# Substitutions in a minibinder against a DUF1667 domain-containing protein

The target is a DUF1667 domain-containing protein from Clostridia.

Target sequence: MELICILCPRGCHLQAELRDGQVVVSGNSCPRGERYGQEELTHPVRTVTSSVYVANGKGKMLSVKTNRPVAKESIPMVLEALADLQVAAPIRVGDVILGDVAGTGADIVATRNVPIV

Starting binder sequence: MKFLATKFPEHWEIIIYDYDTGKPVYGYATKEPEYSREDMRKVAINIMKNEGFSTDRVEELPPN

Co-folded model of the target and the binder:
Amino acid sequence: MELICILCPRGCHLQAELRDGQVVVSGNSCPRGERYGQEELTHPVRTVTSSVYVANGKGKMLSVKTNRPVAKESIPMVLEALADLQVAAPIRVGDVILGDVAGTGADIVATRNVPIV
Amino acid sequence: MKFLATKFPEHWEIIIYDYDTGKPVYGYATKEPEYSREDMRKVAINIMKNEGFSTDRVEELPPN
């Protein structure tokens, strides 16, 4: 399995293979790249981010993320669930915007405060 | 592809959009607040390469 490490700007080209019940990673410049390759081969996950429209926010968008990592394959469904979502101010960092998004078991939480205008 | 990179005190958030439709196709948070905006552009491009998205035209959207 060939990957590009997304953890840092270098973009190391990794090889990740299952050998004798162990994941072997090469091409990494640091231990983080090895761990990334191990996870990507077995159970790739991401903390997913997006933006949602805020009613009464003077056209502002609210930055949001999943409150825990979700399966990488779930990203399209998470983004689809958020595509037409609209929330009302006020919003505080950490507020749950949408629970159990796309059946992932993760919640969408605000990463920015939005006051009432 | 277009992308938005937003800096927060303890992390960055990236959203990647299809250039032609404008739809978000990827979103990713990092825990590396020390990275520069140029670093995050490189990370966004690495994501695009890793996901098989086109890198022929990459436009960074202005931060909000």
């Amino acid at each position: 399995m060939e990957l590009i490490c997304i953890l840092c700007p270098r973009g190391c080209h990794l090889q990740a293979e299952l050998r004798d019940g162990q994941v072997v990673v090469s091409g990494n410049s640091c231990p983080r790249g090895e761990r990334y390759g191990q996870e990507e081969l077995t159970h790739p996950v991401r903390t997913v981010t997006s933006s949602v429209y805020v009613a009464n926010g003077k056209g502002k968008m609210l930055s949001v993320k999943t409150n825990r990592p979700v399966a990488k394959e779930s990203i399209p469904m998470v983004l689809e669930a958020l595509a037409d979502l609209q929330v009302a101010a006020p919003i505080r960092v950490g507020d749950v915007i949408l629970g159990d998004v796309a059946g992932t078991g993760a919640d969408i939480v605000a990463t920015r405060n939005v006051p009432i205008v | 592809m277009k992308f938005l990179a937003t800096k927060f005190p303890e992390h960055w958030e990236i959203i990647i959009y299809d250039y032609d439709t404008g739809k978000p196709v990827y979103g990713y948070a990092t825990k590396e607040p020390e990275y520069s905006r140029e670093d995050m552009r490189k990370v966004a491009i690495n994501i695009m390469k890793n996901e098989g998205f086109s890198t022929d035209r990459v436009e960074e959207l202005p931060p909000n």

All structures and binding outcomes here are computational predictions, and none has been measured.

## Design 1: Ile15 to Gln

Changing Ile15 to Gln in the binder's second strand is expected to make a stronger binder. Ile rests against target Ser50. Gln keeps that contact, reaches target Thr49, and hydrogen bonds to the Ser50 backbone and Ser51. An amide probably suits this hydroxyl-rich strand better than a hydrocarbon. This becomes the current lead.

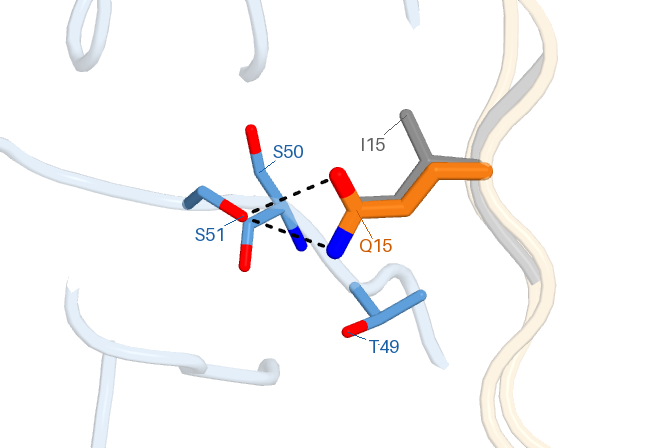
Ile15 to Gln beside target Thr49, Ser50 and Ser51, with the old side chain gray, the new one orange and target residues blue. The close-ups each come from a single predicted structure, whose polar contacts are dashed; some don't hold up in repeat predictions, and the text doesn't count them.

## Design 2: Thr6 to Ile, Tyr26 to Arg, Ile47 to Val

This design is expected to bind far more weakly, and it cannot be placed reliably on the target. In the current lead, Thr6 grazes target Arg112, helix residue Ile47 meets target Ile6, and Tyr26 touches target Ile75 while hydrogen bonding to Arg46. Putting Arg near that positive charge may cause repulsion, but no substitution is isolated.

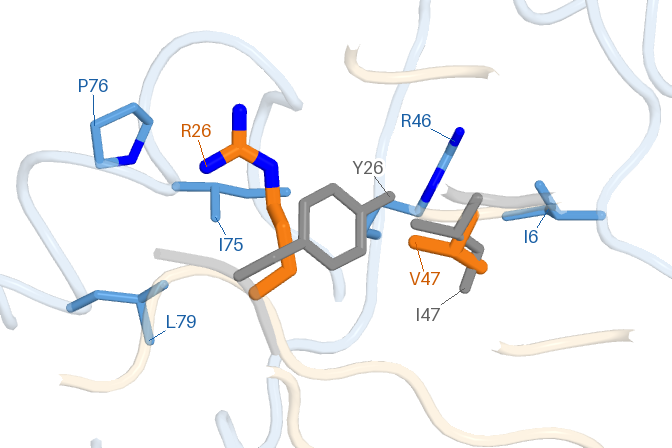
Tyr26 to Arg and Ile47 to Val, with target Ile6, Arg46 and Ile75.

## Design 3: Tyr28 to Gln, Tyr35 to Phe

A stronger binder is expected. In the third strand, Gln28 stays against target Arg46 but leaves Ile6. Loop residue Phe35 still covers target Cys8 and Pro9, without Tyr's hydrogen bonds to Leu7 and Arg32. Binder Gly27 gains a backbone hydrogen bond with target Thr49, and binder Asn50 reaches target Ile6 and Glu40. The smaller residue at 28 may let its neighbors settle closer. Both substitutions carry forward.

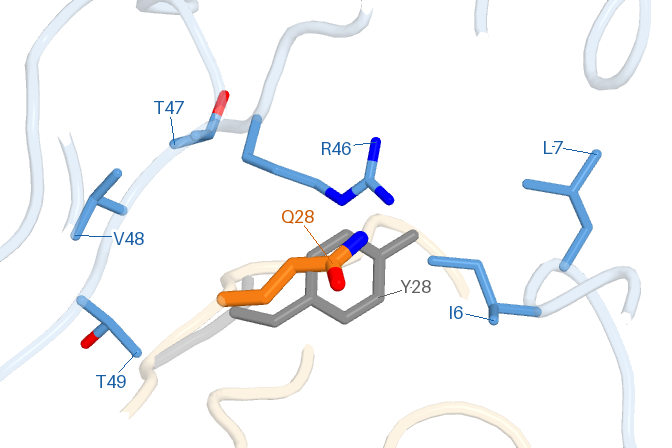
Tyr28 to Gln, with target Ile6, Arg46 and Thr49.

## Design 4: Phe35 to Asn

Predicted binding becomes much weaker. Asn only brushes target Pro9, and binder Asn46 loses its hydrogen bonds to the backbone of target Cys8 and Pro9. The ring probably both covers this nonpolar loop and helps seat the binder's helix against it. Phe stays.

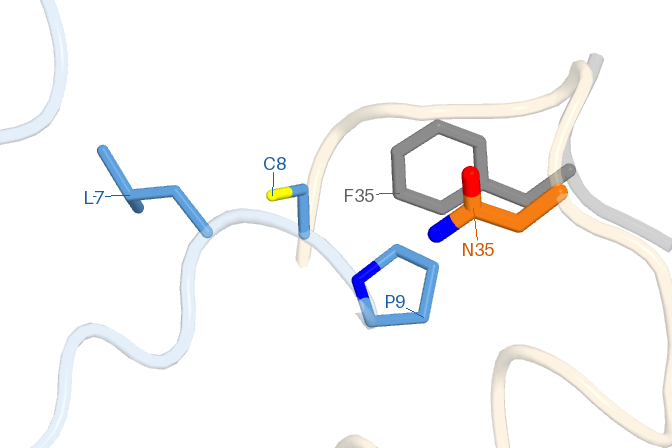
Phe35 to Asn beside target Leu7, Cys8 and Pro9.

## Design 5: Glu32 to Met, Phe53 to Leu

The pair is expected to give a weaker binder. Loop residue Glu32 forms a salt bridge with target Arg32, which Met trades for contact with target Leu7. Neither residue at binder position 53 touches the target consistently. Both substitutions are dropped.

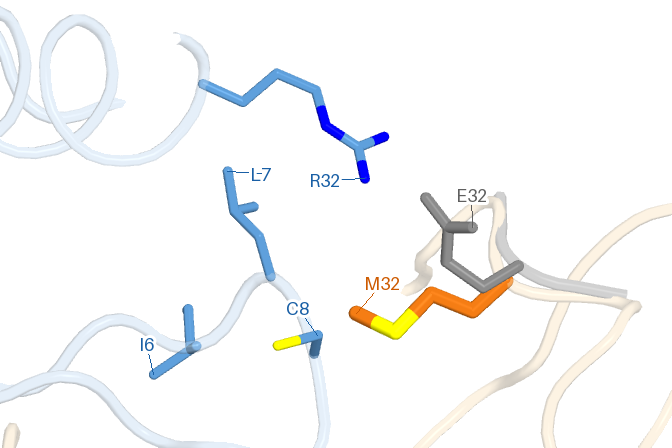
Glu32 to Met, with target Leu7 and Arg32.

## Design 6: Ala29 to Leu, Thr30 to Val

Together these third-strand substitutions yield a stronger predicted binder. Leu29 keeps Ala's backbone pairing with target Thr47 and extends to Lys65, whose long side chain offers nonpolar surface. Position 30 makes no lasting contact either way. Binder Ile14 and Gln28 regain backbone hydrogen bonds to target Thr49, and Gln28 bonds to target Arg46, suggesting better-seated strands. This is now the current lead.

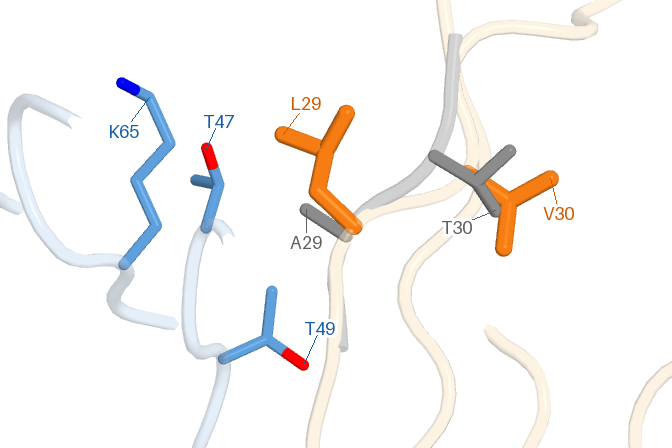
Ala29 to Leu and Thr30 to Val, with target Thr47, Thr49 and Lys65.

## Design 7: Glu32 to Met

On its own, this substitution is expected to make a weaker binder. Met only skims target Leu7 and Arg32, and binder Asn50 loses its bond to target Glu40. The missing salt bridge is the likely cost here and in Design 5, so Glu remains.

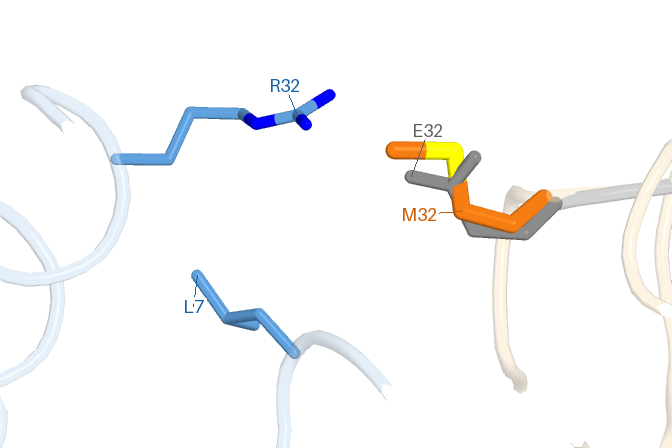
Glu32 to Met near target Leu7 and Arg32.

## Design 8: Phe8 to Thr, Asn50 to Ser

Weaker binding is predicted, and the current lead stands. In the first strand, Phe8 lies against target Thr111, which Thr hardly reaches. In the helix, Asn50 touches target Ile4 and Ile6 and hydrogen bonds to the Ile4 backbone, Tyr36 and Glu40. Ser makes none of these bonds. Both replacements may simply be too short.

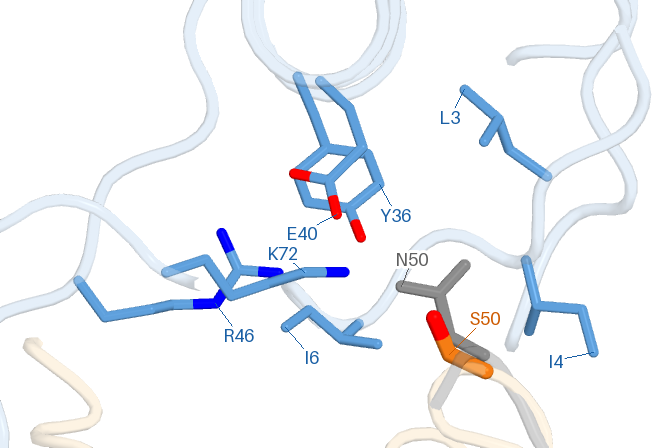
Asn50 to Ser, with target Ile4, Ile6, Tyr36 and Glu40.

## Design 9: Val25 to Leu, Gln28 to Asp, Leu29 to Met

This combination is expected to be a weaker binder and is set aside. Leu25 and Met29 make the same contacts as their predecessors. Asp28 forms a salt bridge with target Arg46, but binder Glu51 loses its own bridge to that residue, and Gly27 unpairs from target Thr49. The new charge may merely displace an existing interaction.

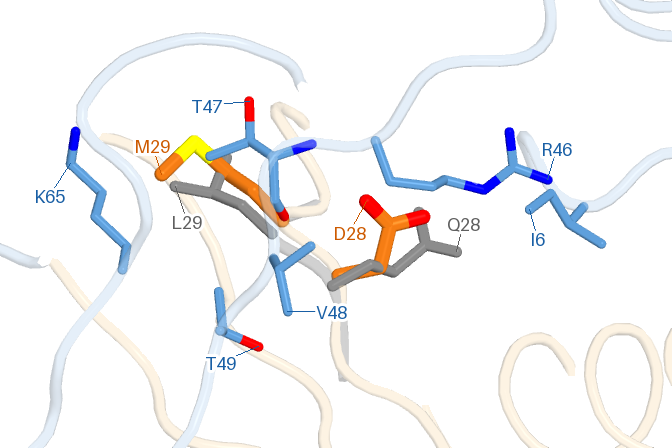
Gln28 to Asp and Leu29 to Met, with target Arg46, Thr47, Thr49 and Lys65.

## Design 10: Glu13 to Arg, Leu29 to Gly

A far weaker binder is expected, with no dependable bound structure. In the current lead, second-strand Glu13 touches target Thr49 and hydrogen bonds to Thr111, while Leu29 meets target Thr47 and Lys65. Arg reverses a charge, and Gly removes a side chain and may loosen the strand. Either could be responsible.

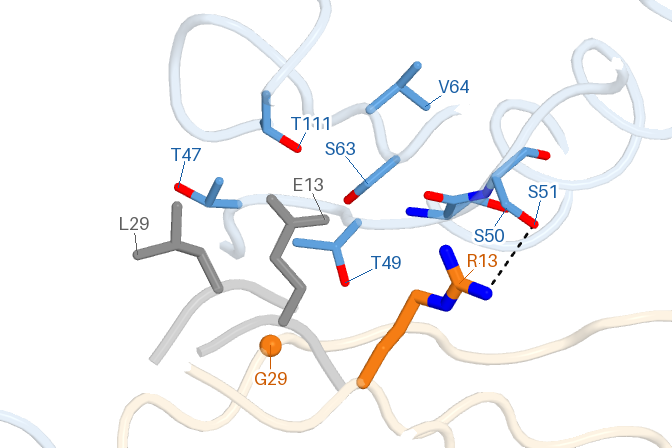
Glu13 to Arg and Leu29 to Gly, with target Thr47, Thr49 and Thr111.

## Design 11: Tyr17 to Phe, Glu51 to Tyr

Predicted binding weakens sharply, so the current lead is kept. Second-strand Phe17 loses only a faint contact with target Ser51. In the helix, Glu51 forms salt bridges with target Arg46 and Lys72, despite lying near Glu40. Tyr keeps a hydrogen bond and some contact but cannot pair with either charge, plausibly the greater loss.

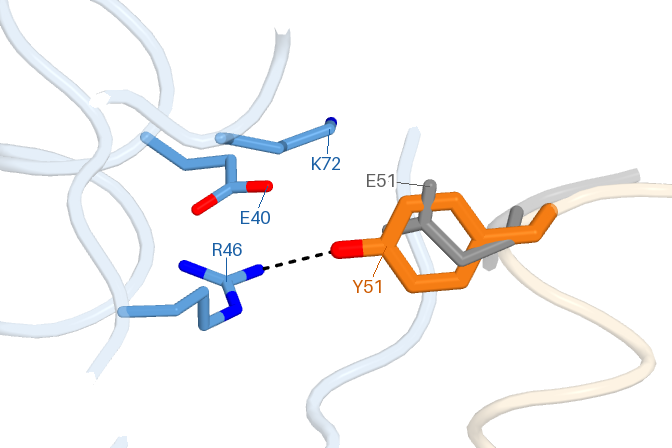
Glu51 to Tyr among target Glu40, Arg46 and Lys72.

## Design 12: Leu4 to Ile, Tyr17 to Phe, Lys42 to Gln

This design is expected to be a stronger binder and becomes the current lead. Binder Ile4 and Phe17 make no persistent target contact, and helix residue Gln42 touches target Pro9 as Lys does. The binder's terminal Asn64 gains contacts with target Ser51, Met61 and the backbone at Arg112, but the substituted residues' own contacts do not explain the gain. Phe17's presence here further implicates Glu51 to Tyr in Design 11.

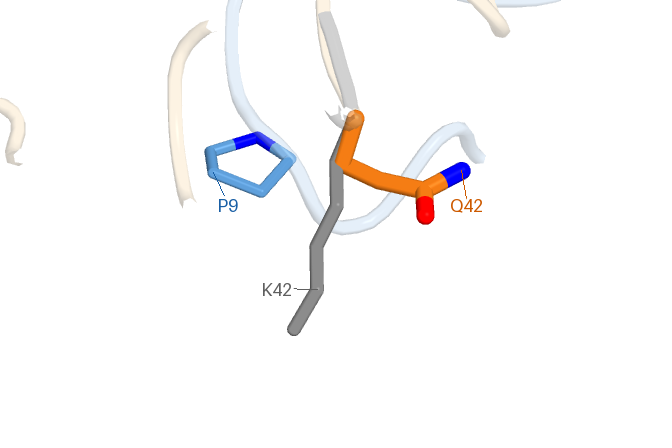
Lys42 to Gln beside target Pro9.

## Design 13: Gln28 to Tyr, Gln42 to Lys

Restoring these starting residues is expected to give a much weaker binder. Lys42 still touches target Pro9. Tyr28 regains target Ile6 but lacks Gln's hydrogen bond to Arg46, and binder Gly27 unpairs from target Thr49. The ring may obstruct strand pairing, although Lys42 could also contribute. Both glutamines stay.

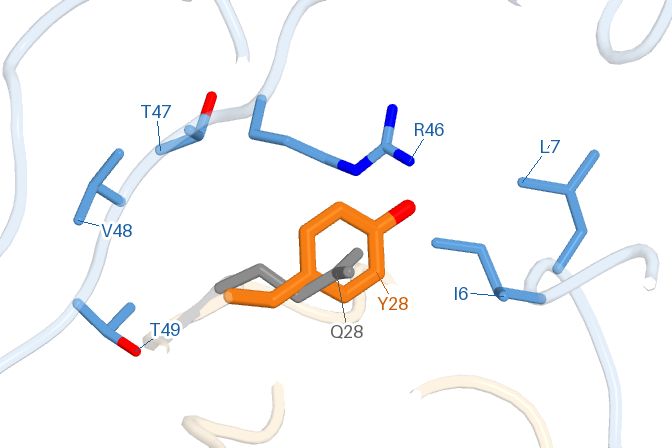
Gln28 to Tyr, with target Ile6, Arg46 and Thr49.

## Design 14: Phe8 to Arg, Phe35 to Trp, Lys49 to Asn

The result is a far weaker predicted binder, and nothing carries forward. Phe8 lies against target Thr111 and Arg112. Arg8 hydrogen bonds to target Ser63 and Thr111 but brings a positive charge close to Arg112. Trp35 adds contact with target Leu7, and helix residue Asn49 sits closer to target Ile4. Repulsion or Trp's bulk may outweigh these gains.

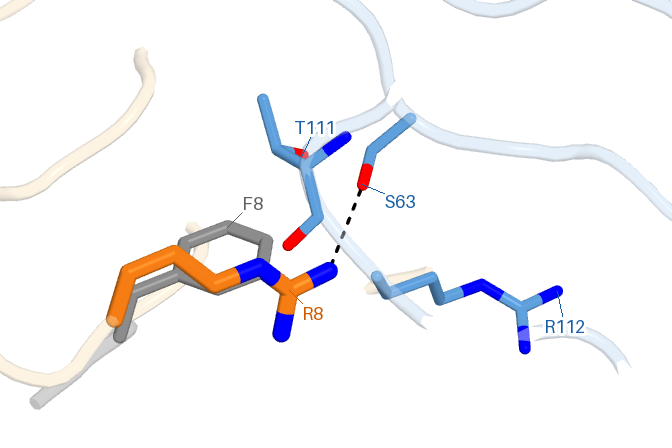
Phe8 to Arg, with target Ser63, Thr111 and Arg112.

## Design 15: Phe8 to Pro, Asn50 to Ile

Expected binding drops steeply, and both substitutions are discarded. Pro8 keeps only a glancing contact with target Thr111 and may distort its strand. Ile50 touches target Leu3 and Ile4 but cannot supply Asn's side-chain hydrogen bonds.

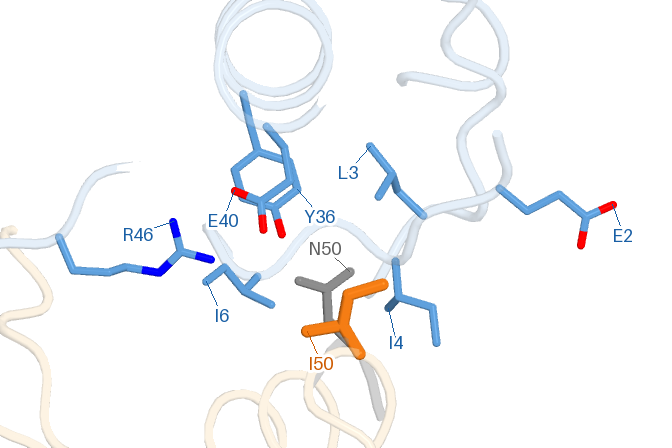
Asn50 to Ile, with target Leu3, Ile4, Tyr36 and Glu40.

## Design 16: Asn50 to Val, Asn64 to Phe

These substitutions are expected to make a much weaker binder than the current lead. Val50 still meets target Ile4 and Ile6 but makes none of Asn's hydrogen bonds. Phe64 touches target Met61 and Ser51 without bonding to the serine. All three replacements for Asn50 accompany losses, suggesting that its amide matters, though none is tested alone.

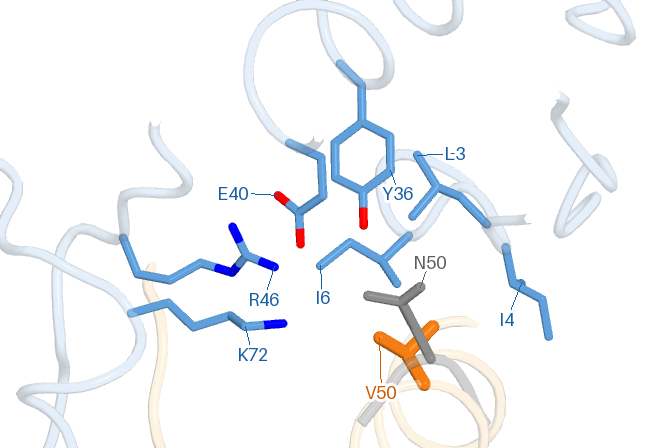
Asn50 to Val, with target Ile4, Ile6, Tyr36 and Glu40.

## Design 17: Gln15 to Ile, Gln28 to Tyr

Far weaker binding is predicted, leaving the current lead in place. Ile15 loses the hydrogen bond to target Ser51, and Tyr28 loses the one to target Arg46. As in Design 13, binder Gly27 unpairs from target Thr49, again suggesting that Tyr fits poorly at 28.

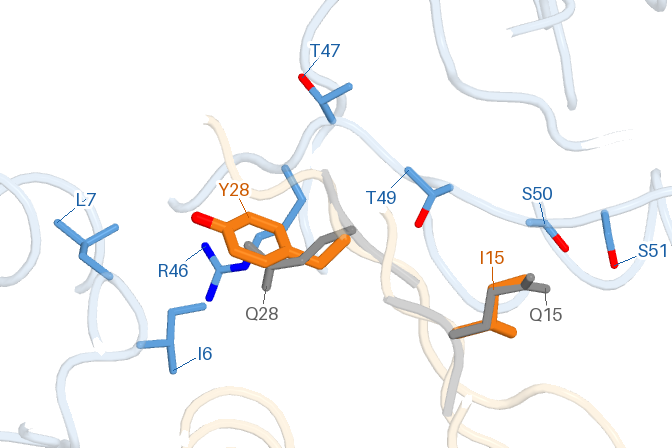
Gln28 to Tyr and Gln15 to Ile, with target Arg46, Thr49, Ser50 and Ser51.

## Design 18: Gln15 to Ile, Leu29 to Ser

This design is expected to be a weaker binder and is not kept. Ile15 again cannot hydrogen bond to target Ser51. Ser29 preserves backbone pairing with target Thr47 but falls short of Lys65. Both losses probably contribute.

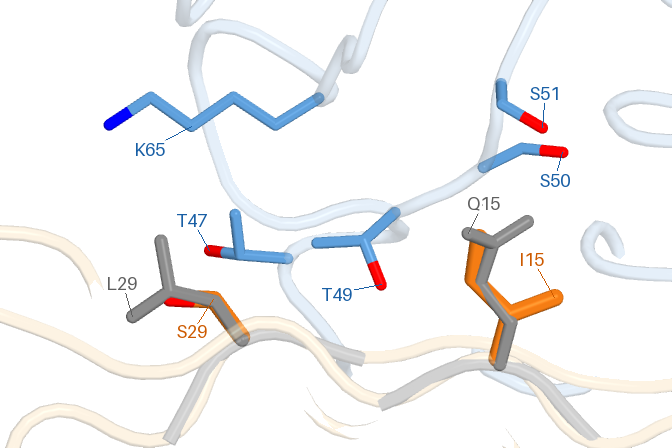
Leu29 to Ser and Gln15 to Ile, with target Thr47, Ser50, Ser51 and Lys65.

## The final design

Design 12 is the best overall and is expected to be a far stronger binder than the start, with a confidently modelled interface. It carries Leu4 to Ile, Ile15 to Gln, Tyr17 to Phe, Tyr28 to Gln, Ala29 to Leu, Thr30 to Val, Tyr35 to Phe and Lys42 to Gln.

Final binder sequence: MKFIATKFPEHWEIQIFDYDTGKPVYGQLVKEPEFSREDMRQVAINIMKNEGFSTDRVEELPPN

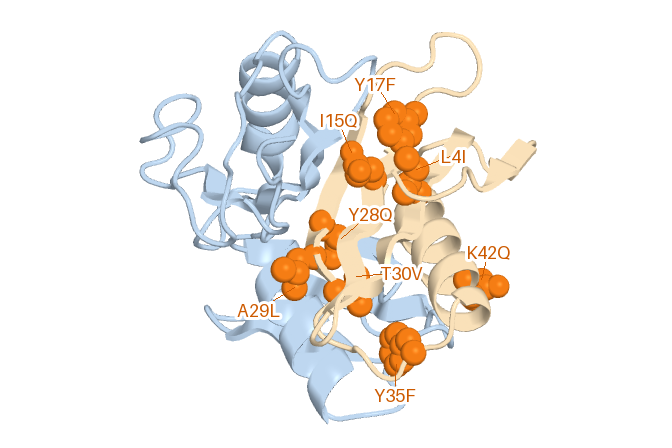
The final complex, with the target pale blue, the binder pale orange and side chains that differ from the start as orange spheres.

## What this target wants from a binder

The predictions favor a binder whose residues 27 to 29 pair with the backbone of target Thr47 and Thr49. Around this pairing, they favor Gln15 facing target Ser50 and Ser51, Gln28 beside target Arg46, and Leu29 reaching target Lys65.

Phe suits binder position 35, over target Cys8 and Pro9, and position 8, against target Thr111 and Arg112. In the helix, Asn46 and Asn50 supply amides for hydrogen bonding. Acidic residues are favored at 32, opposite target Arg32, and at 51, between target Arg46 and Lys72.

The predictions argue against Asn at 35, Met at 32 and Ile at 15. With less certainty, because these changes come in groups, they also disfavor Arg at 8, 13 or 26, Tyr or Asp at 28, Gly or Ser at 29, and replacing Asn50 or Glu51.